# Side-chain changes in a nanobody modelled against a DUF1801 protein

The only tryptophan in the target, a bacterial DUF1801 domain-containing protein, lies on a strand within the site examined here. Tyrosines and a methionine accompany it, and the surrounding loops carry arginines. The binder was a 123-residue nanobody. All structures were predicted, and every effect on binding was judged computationally from the modelled interface rather than measured.

Target sequence: MELTEYLANIPKSRKSRFESIRKRIKILYLKAKESMRYKMPTYEFAEGWVALANQKSYISLYTCSFAHIAEFKDKHGTIKTGRGCINFRDRDEIPLTDLDSVIQSAMEFRH

Starting nanobody: QVQLQESGGGLVQAGGSLRLSCTASGRTSRYPWMGWFRQAPGKDREFVAAINRIDGITDNAGSVKGRFTISRDNAKNTVYLQMNSLKPEDTAVYYCAAAPAMDENWNLLIDYWGQGTQVTVSS

This is the structural model for those sequences.
């Protein structure tokens, strides 16, 4: 699935929420490469990356490790997380400014 | 492209131990999650264990918890699965896998698989 088609298929009820996160990524990293590298919208800056997915039950922001999301999880304990991803249920308020540090940590990471 | 090469499989008696190795080569920097899945004859492939090579966080399937330990050697781009107290039900082909991220379902994010190594546990 190509990026344009993926974005067009996001449900209307989620489009604003998805785009608000996508906009934060692009504002912070204007030159990031946007692609479908991991079968979801992926944003790469040098060796660092984040990915943003529309899942069945939530919007997911993926990073490569828990270290990038640990502070966010500590501050926002009621928002569900995986082992390196943040899963925003439709009822969750998205604390967009607190995502900036997550995005920066992941995008600036050097392997 | 990432290539995964497993080794260490074989035949062992119940109660014994084996150590599997999986060495990654190619553009590995964006694939920090490595792990093991297994497939017994006539069954679906199932998750065994995974480790994030960046922070060392691990996860194990409940059926192997306490018996199998996953570890890493980042200098060699290698992960190990130490399998202790082996049982006949552990008999399977063991596959190494690499992913950029792992969700709670261990699905859909795996981009690379190894060719598999046979582990056979005799009673």
């Amino acid at each position: 699935m190509e990026l344009t088609e993926y974005l067009a298929n996001i449900p209307k009820s989620r489009k604003s929420r998805f785009e608000s996160i996508r906009k934060r990524i692009k504002i912070l990293y204007l030159k990031a490469k946007e692609s479908m590298r991991y079968k979801m919208p992926t944003y790469e800056f040098a060796e660092g990356w984040v990915a943003l997915a529309n899942q069945k039950s939530y919007i997911s922001l993926y990073t490569c490790s828990f270290a990038h999301i640990a502070e966010f999880k500590d501050k926002h304990g009621t928002i569900k997380t995986g082992r390196g991803c943040i899963n925003f249920r439709d009822r969750d308020e998205i604390p967009l400014t607190d995502l900036d540090s997550v995005i920066q940590s992941a995008m600036e990471f050097r392997h | 492209q990432v290539q995964l090469q497993e080794s260490g499989g074989g035949l062992v008696q119940a109660g014994g131990s084996l150590r599997l190795s999986c060495t990654a080569s190619g553009r590995t920097s964006r694939y920090p999650w490595m792990g093991w899945f297994r497939q017994a004859p006539g069954k679906d492939r199932e998750f065994v264990a995974a480790i994030n090579r960046i922070d060392g966080i691990t996860d194990n399937a409940g059926s192997v918890k306490g018996r199998f330990t996953i570890s890493r050697d980042n200098a060699k781009n290698t992960v190990y699965l130490q399998m202790n107290s082996l049982k006949p039900e552990d008999t399977a082909v063991y596959y190494c896998a690499a992913a950029p991220a792992m969700d709670e379902n261990w699905n859909l994010l795996i981009d690379y698989w190894g060719q598999g190594t046979q582990v056979t546990v005799s009673s």

Residues are numbered sequentially along each chain, not by an antibody numbering scheme. In the starting model, all three of the nanobody's binding loops reached the target. CDR1 lay near target Arg37, Glu44 and His111, CDR2 ran along target Cys64 to Phe66, and CDR3 met target Tyr38, Trp49 and Tyr62. Each candidate was made from the best design so far, called the reference, and compared with it. All changes were in the binder.

## Arg53Trp

The first candidate replaced Arg53 in CDR2, which had no steady contact with the target. Predicted binding after Arg53Trp was stronger, and the change was carried forward.

Trp53 made no steady contact in this model either. Elsewhere, binder Ala101 shifted from target Tyr62 to Trp49, while binder Tyr31 left target Tyr38 and binder Ile54 left target Cys64. These contacts do not explain the gain, although removing a positive charge may have suited a site bearing arginines.

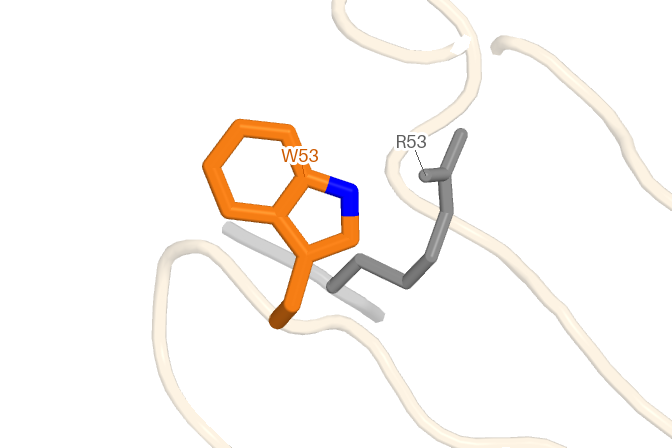
Arg53Trp is shown with the old side chain in gray and the new one in orange, while target residues, blue in the close-ups, are too distant to be drawn here. Throughout, dashed lines are the polar contacts of just the one model drawn; the text follows the consensus of the predictions, so the two can differ.

## Asn105Tyr

Asn105 in CDR3 formed a hydrogen bond with target Tyr58. Asn105Tyr was likely a wash for predicted binding, and the reference was unchanged.

The new tyrosine only grazed target Tyr58, and binder Ile54 regained its contact with target Cys64. The lost hydrogen bond was apparently either worth little or offset elsewhere.

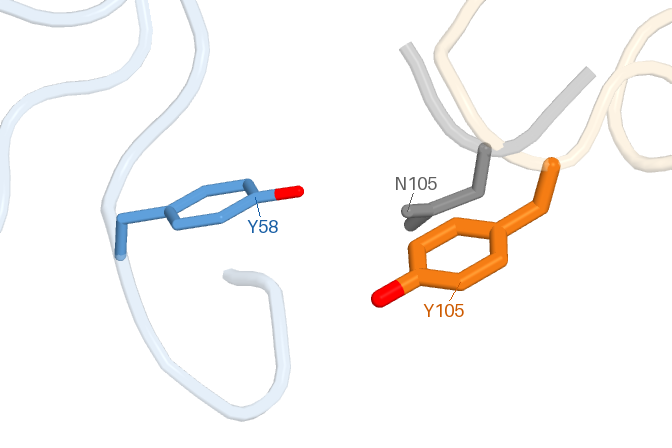
Asn105Tyr is shown beside target Tyr58.

## Glu104Ala

Glu104 in CDR3 packed against target Tyr58 and formed hydrogen bonds with both that residue and target Asn87. When the Glu104Ala variant was set against the reference, its computed binding was essentially indistinguishable, so the glutamate stayed.

Ala104 had no steady contact, while neighbouring binder Asp103 came to rest on target Cys85. Polar bonds at a protein surface compete with water, which may be why the glutamate contributed little net benefit in this arrangement of the loop.

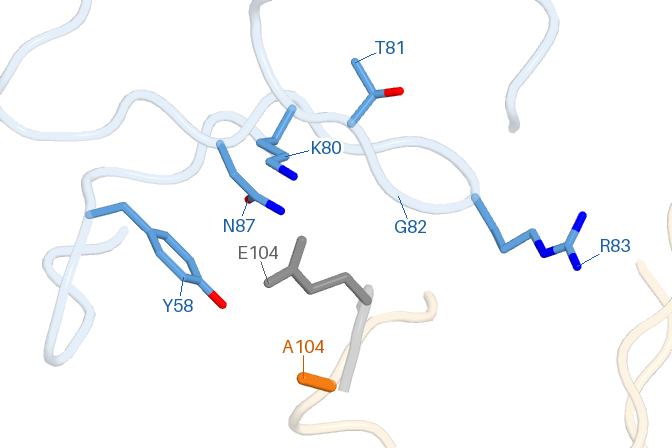
Glu104Ala is shown with nearby target residues including Tyr58, Arg83 and Asn87.

## Pro100Phe/Asn105Met

This candidate changed two CDR3 residues: Pro100, which rested on target Tyr38, and Asn105, the hydrogen-bond partner of target Tyr58. It was predicted to bind more loosely than the reference and was set aside.

Phe100 reached target Tyr38, Met40, Trp49 and Tyr62, but Met105 found no steady partner. CDR1 drew closer to target Tyr38 and brought binder Arg27 near the like-charged target Arg37. Binder Trp33, Ile57 and Ala101 lost their contacts with target Cys64, Phe66 and Trp49, respectively. The new packing may have come at the cost of the wider fit, though neither change could be blamed individually.

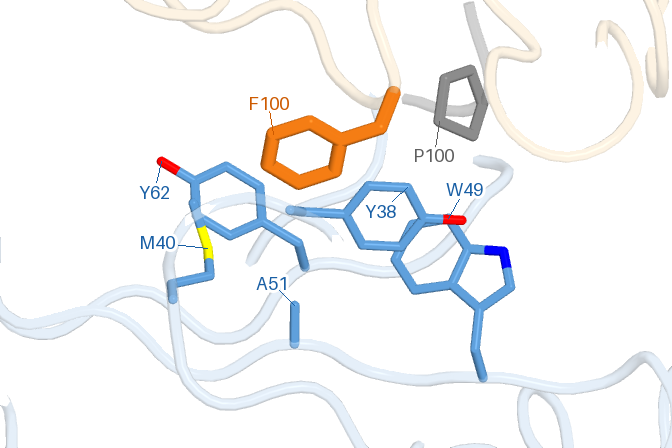
Pro100Phe is shown among target Tyr38, Met40, Trp49 and Tyr62.

## Ile54Tyr

Ile54 in CDR2 was seated against target Ser65 and Phe109. Once Ile54Tyr was introduced, the modelled interaction weakened, and isoleucine was retained.

Tyr54 packed against target Cys64, Phe109 and His111 and formed a hydrogen bond with His111, but no longer touched Ser65. The compact, branched isoleucine probably fitted this spot better than a long, flat ring, despite the additional contacts that the ring made.

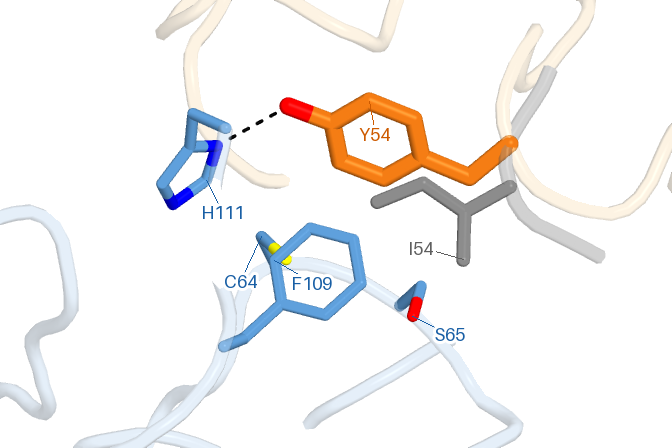
Ile54Tyr is shown with target Cys64, Ser65, Phe109 and His111.

## Ala101Phe/Trp106Gly

In CDR3, Ala101 touched target Trp49, and Trp106 lay against target Arg83. Binding after Ala101Phe/Trp106Gly was predicted to be stronger, and both changes entered the reference.

Phe101 packed against target Tyr38, Met40, Trp49 and Tyr62, whereas Gly106 had no steady contact. Binder Ile57 now met target Arg83, binder Asp55 formed a hydrogen bond with target Ser65, and binder Glu104 reached target Gln55. Binder Trp33 lost its backbone bond to target Cys64, and binder Asp103 loosened from target Tyr62.

A phenyl ring is well suited to a cluster of aromatic and methionine side chains, and glycine may have let the loop adjust, but the credit belonged to the pair. Phenylalanine had reached the same cluster from position 100 in a less favorable candidate, so touching it did not guarantee a gain.

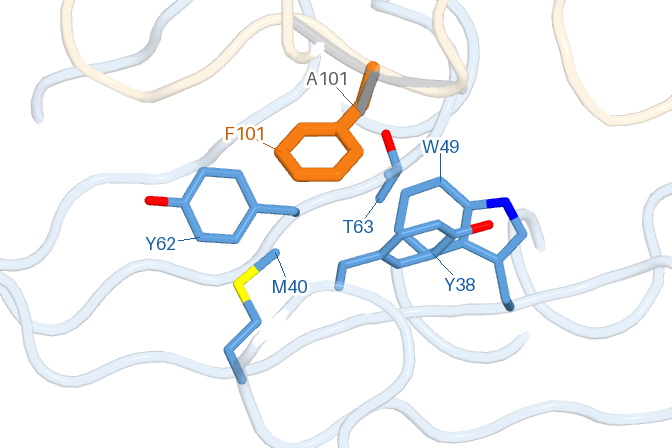
Ala101Phe is shown among target Tyr38, Met40, Trp49 and Tyr62.

## Asp103Glu

Asp103 in CDR3 now only brushed target Tyr62 and Cys85. Asp103Glu was likely a large setback for predicted binding and was not kept.

Glu103 still grazed target Tyr62, and new hydrogen bonds appeared from binder Arg30 to the backbone of target Ala46 and from the backbone of binder Glu104 to target Tyr62. The contacts did not account for so large a loss. The shorter aspartate may have helped hold the shape of the loop.

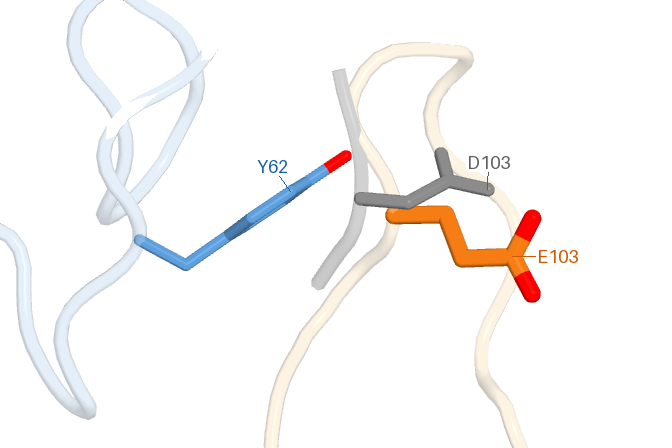
Asp103Glu is shown beside target Tyr62.

## Asp111Glu

Binder Asp111 in CDR3 made only glancing contact with target Tyr38. Compared with the reference, the Asp111Glu variant had superior computed binding, and it became the new reference.

Glu111 lightly touched both target Arg37 and Tyr38. Its extra methylene group may have carried the negative charge closer to the arginine, an attraction that can act without the steady salt bridge that this model lacked.

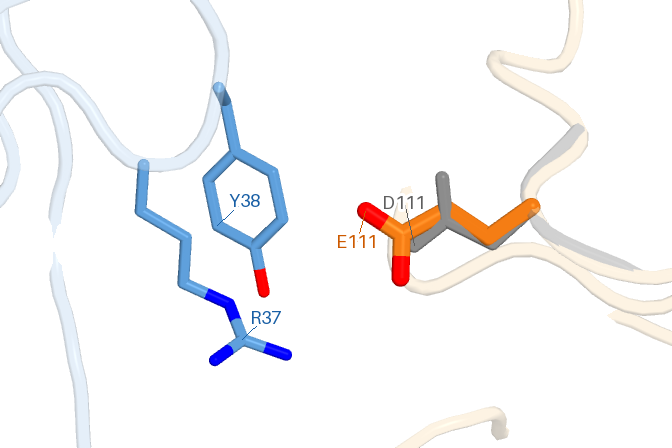
Asp111Glu is shown with target Arg37 and Tyr38.

## Glu104Ala in the updated reference

By this stage, binder Glu104 packed against target Gln55 and Tyr58 and formed a hydrogen bond with target Tyr62. The Glu104Ala candidate was expected to bind more loosely, so glutamate again remained.

Ala104 kept contact with target Tyr58 and bonded to Tyr62 through its backbone, but did not reach Gln55. The same change had been neutral earlier. The intervening CDR3 changes had apparently placed the glutamate where it was more useful, which illustrates how the value of a side chain can depend on its neighbours.

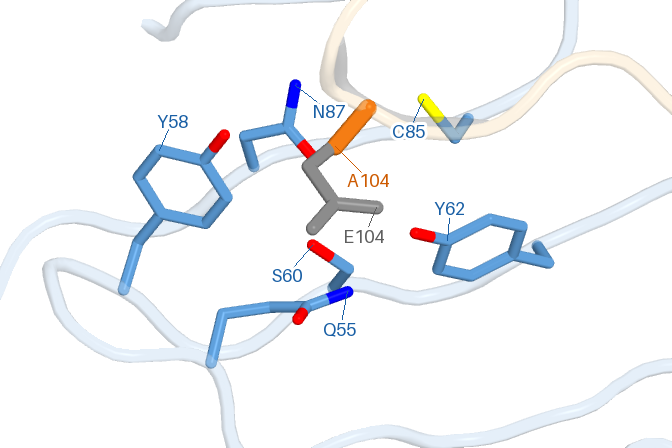
Glu104Ala is shown with target Gln55, Tyr58, Tyr62 and Asn87.

## Glu111Phe

Binder Glu111 sat at the edge of the interface, just touching target Arg37 and Tyr38. With Glu111Phe in place, the predicted interaction weakened sharply, and the candidate was dropped.

Phe111 packed against target Tyr38, while binder Ile54 and Pro100 gained contacts with target Cys64 and Trp49, respectively. However, binder Asp55 lost its bond to target Ser65, and binder Glu104 lost both target Gln55 and Tyr62. Taken with the preference for glutamate over aspartate, this suggested that a negative charge with sufficient reach mattered more here than aromatic packing.

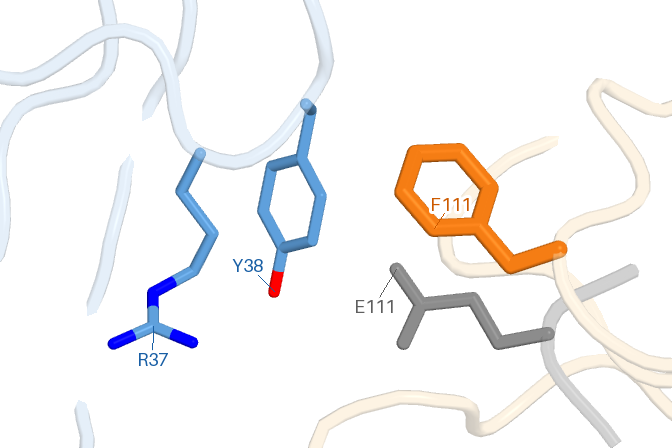
Glu111Phe is shown with target Arg37 and Tyr38.

## Asp59Glu

Asp59 in CDR2 packed against target Arg83 and formed a salt bridge with it. Modelled binding after Asp59Glu was stronger, and the change was adopted.

Glu59 preserved the salt bridge without the close packing. The longer, more flexible side chain may have met the arginine at a more comfortable distance or angle, although the contacts alone did not establish this.

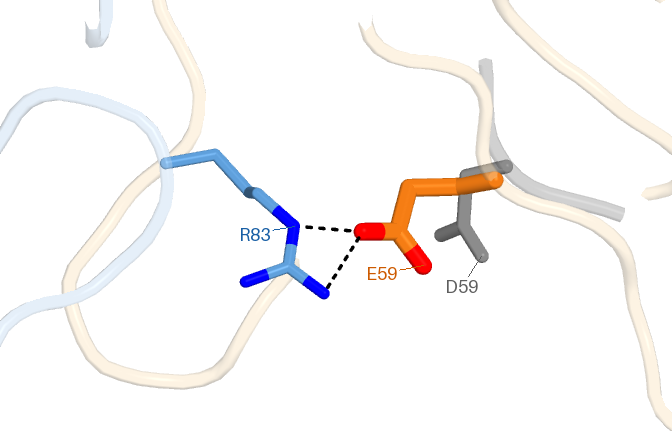
Asp59Glu is shown beside target Arg83.

## Ile54Pro

Binder Ile54 still rested on target Ser65 and Phe109. Ile54Pro was likely a major setback in predicted affinity and was not carried forward.

Pro54 touched the same target residues, and the backbone of binder Arg30 gained a bond to target Tyr38. Elsewhere, binder Asp55 and Glu104 lost their hydrogen bonds to target Ser65 and Tyr62, respectively, and binder Leu109 left target Tyr38. Proline restricts the backbone and lacks an amide hydrogen, so it may have distorted CDR2 even while preserving the local packing.

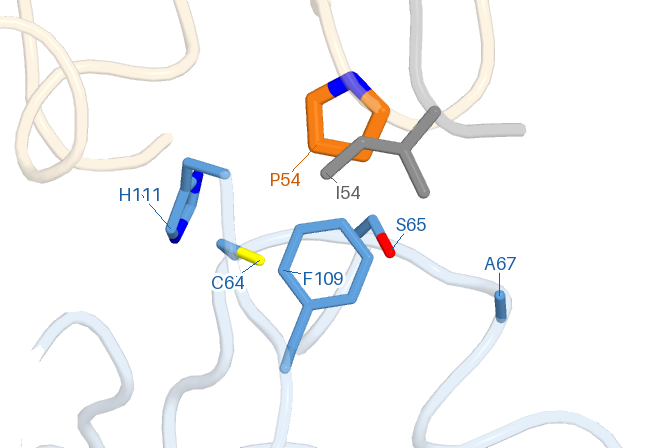
Ile54Pro is shown with nearby target residues including Ser65 and Phe109.

## Glu59Asp/Phe101Ala

This candidate restored two starting residues, replacing Glu59, the salt-bridge partner of target Arg83, and Phe101, which lay among target Tyr38, Met40, Trp49 and Tyr62. Its predicted binding proved inferior to that of the reference, which was retained.

Asp59 kept the salt bridge and again packed against the arginine. Ala101 touched only target Trp49, and binder Leu109 lost target Tyr38. Vacating the aromatic cluster was a plausible cost, but aspartate at position 59 had already been less favorable on its own, so the loss could not be assigned to Phe101Ala.

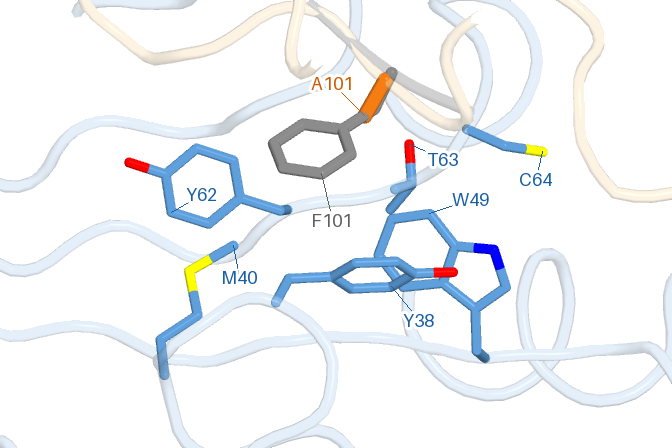
Phe101Ala is shown among target Tyr38, Met40, Trp49 and Tyr62.

## Trp53Arg

In the current reference, binder Trp53 had come to lie against target His111. The Trp53Arg reversion was predicted to bind much more loosely, and tryptophan was kept.

Arg53 again had no steady contact. A new hydrogen bond from binder Glu104 to target Gln55 and a salt bridge from binder Glu111 to target Arg37 did not compensate. Ring packing against the histidine probably contributed, but tryptophan had been preferred before that contact appeared, so loop shape or charge may also have mattered.

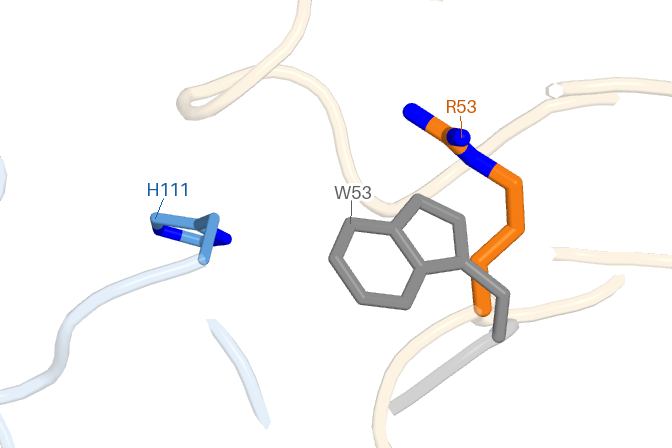
Trp53Arg is shown beside target His111.

## Arg30Met

Arg30 in CDR1 packed against target Arg37 and Glu44, forming a salt bridge with the glutamate despite the nearby like charge. On introduction of Arg30Met, the computed interaction weakened greatly, and the reference stood.

Met30 only skimmed target Arg37, Glu47, Trp49 and His111. Methionine offers a long side chain but no charge, and the salt bridge was evidently worth more than any relief from repulsion between the arginines.

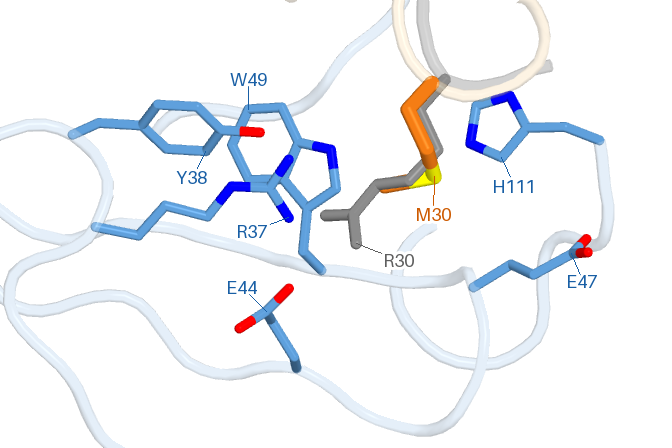
Arg30Met is shown with nearby target residues including Arg37, Glu44, Glu47 and Trp49.

## Phe101Pro

Binder Phe101 occupied the cluster formed by target Tyr38, Met40, Trp49 and Tyr62. Predicted binding after Phe101Pro was far weaker, and the change was discarded.

The complex could not be modelled with confidence, so no new contacts could be assigned. Proline removed the aromatic ring and placed a second rigid residue directly after binder Pro100, either of which could have unsettled CDR3.

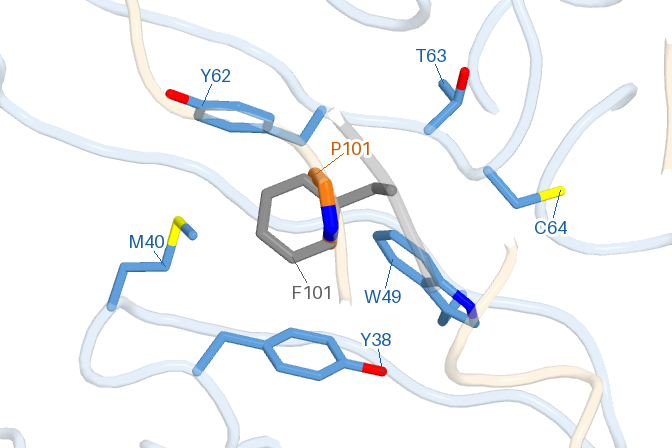
Phe101Pro is shown with target Tyr38, Met40, Trp49 and Tyr62.

## Ile54Glu

This candidate returned to binder Ile54 and its seat on target Ser65 and Phe109. Ile54Glu was likely a severe setback for modelled binding, and isoleucine remained.

Glu54 retained both contacts and formed a hydrogen bond with target Ser65, as did binder Asn52. Binder Asp55 exchanged its bond to that serine for one to the backbone of target Ala67, and binder Trp33 bonded to the backbone of target Cys64. Placing a carboxylate against a phenyl ring, next to the already acidic Asp55, probably cost more than these bonds returned. Tyrosine, proline and glutamate had thus all fallen short of isoleucine.

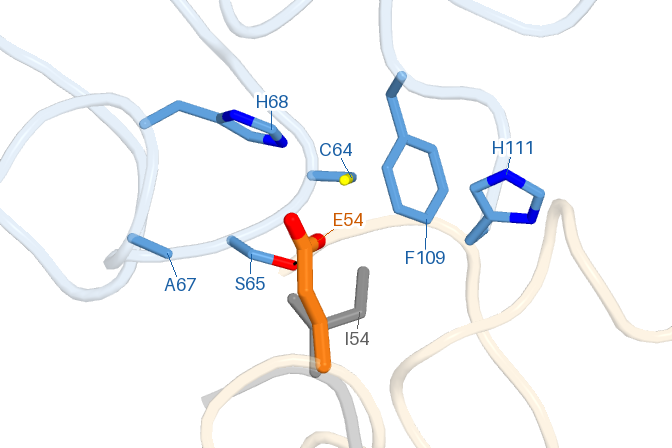
Ile54Glu is shown with nearby target residues including Ser65, Ala67 and Phe109.

## Glu104Arg

Binder Glu104 lay against target Gln55 and Tyr58, with a hydrogen bond to target Tyr62. Set against the reference, the Glu104Arg variant showed far inferior predicted binding and was not adopted.

Arg104 kept the packing but bonded to target Tyr58 instead of Tyr62, and binder Glu111 gained a salt bridge with target Arg37. Because the loss exceeded that seen with alanine, the added bulk or positive charge probably carried a penalty beyond removal of the glutamate.

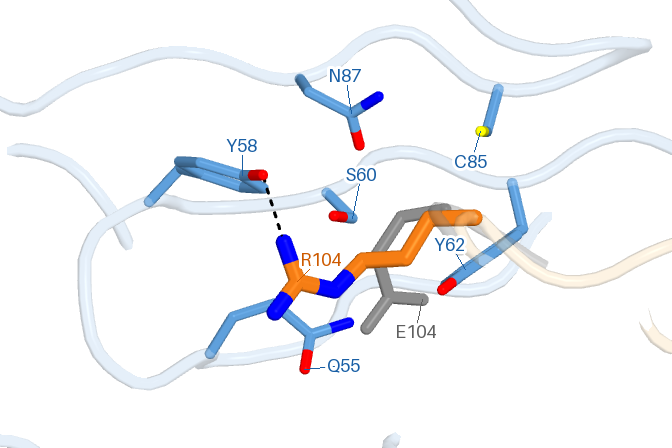
Glu104Arg is shown with target Gln55, Tyr58, Tyr62 and Asn87.

## Pro100Ile/Leu109Tyr

Binder Pro100 and Leu109, both in CDR3, packed against target Tyr38. The Pro100Ile/Leu109Tyr candidate was expected to bind much more loosely, and neither change was kept.

Both new residues still touched target Tyr38, and Ile100 also reached target Trp49, so the contacts did not explain the loss. Both candidates that replaced Pro100 fared poorly, consistent with a role in shaping the loop, but each carried a second change.

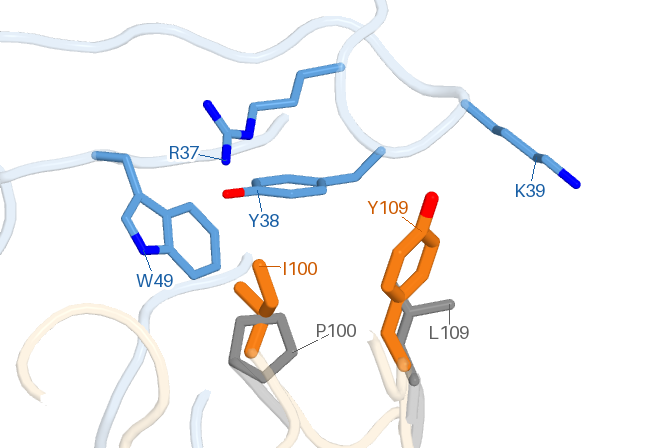
Pro100Ile/Leu109Tyr is shown with target Arg37, Tyr38, Lys39 and Trp49.

## The final design

The best design overall was the reference established by Asp59Glu, carrying Arg53Trp/Asp59Glu/Ala101Phe/Trp106Gly/Asp111Glu. It was predicted to bind far better than the starting nanobody, and its interface was modelled with confidence.

Final sequence: QVQLQESGGGLVQAGGSLRLSCTASGRTSRYPWMGWFRQAPGKDREFVAAINWIDGITENAGSVKGRFTISRDNAKNTVYLQMNSLKPEDTAVYYCAAAPFMDENGNLLIEYWGQGTQVTVSS

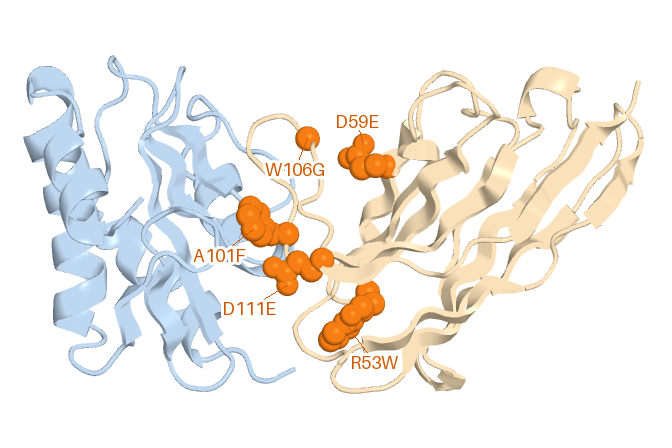
The final complex is shown with the target in pale blue, the binder in pale orange and the side chains that differ from the start as orange spheres.

## What the predictions favor for this target

The predictions favored an aromatic side chain at binder position 101, set among target Tyr38, Met40, Trp49 and Tyr62. That phenylalanine arrived together with Gly106 and was supported by binder Pro100 and Leu109 on target Tyr38. In CDR2, the preferred residues were tryptophan at position 53, beside target His111, and a compact, branched hydrophobe at position 54, against target Ser65 and Phe109. Binder Asn52 and Asp55, which were never varied, supplied hydrogen bonds along target Cys64 to Phe66.

Around these contacts, the models favored complementary charges with enough reach: binder Arg30 for target Glu44, binder Glu59 for target Arg83, and binder Glu111 near target Arg37. Glutamate was also preferred at position 104 once it lay against target Gln55 and Tyr58 and bonded to Tyr62. Longer was not always better, since position 103 strongly preferred aspartate to glutamate.

The predictions argued against proline at binder positions 54 and 101, a large ring or an acid at 54, arginine at 53 or 104, and exchanging the charges at 30 or 111 for hydrophobic groups. Extra contacts alone were a poor guide, as several candidates gained them while their predicted binding fell.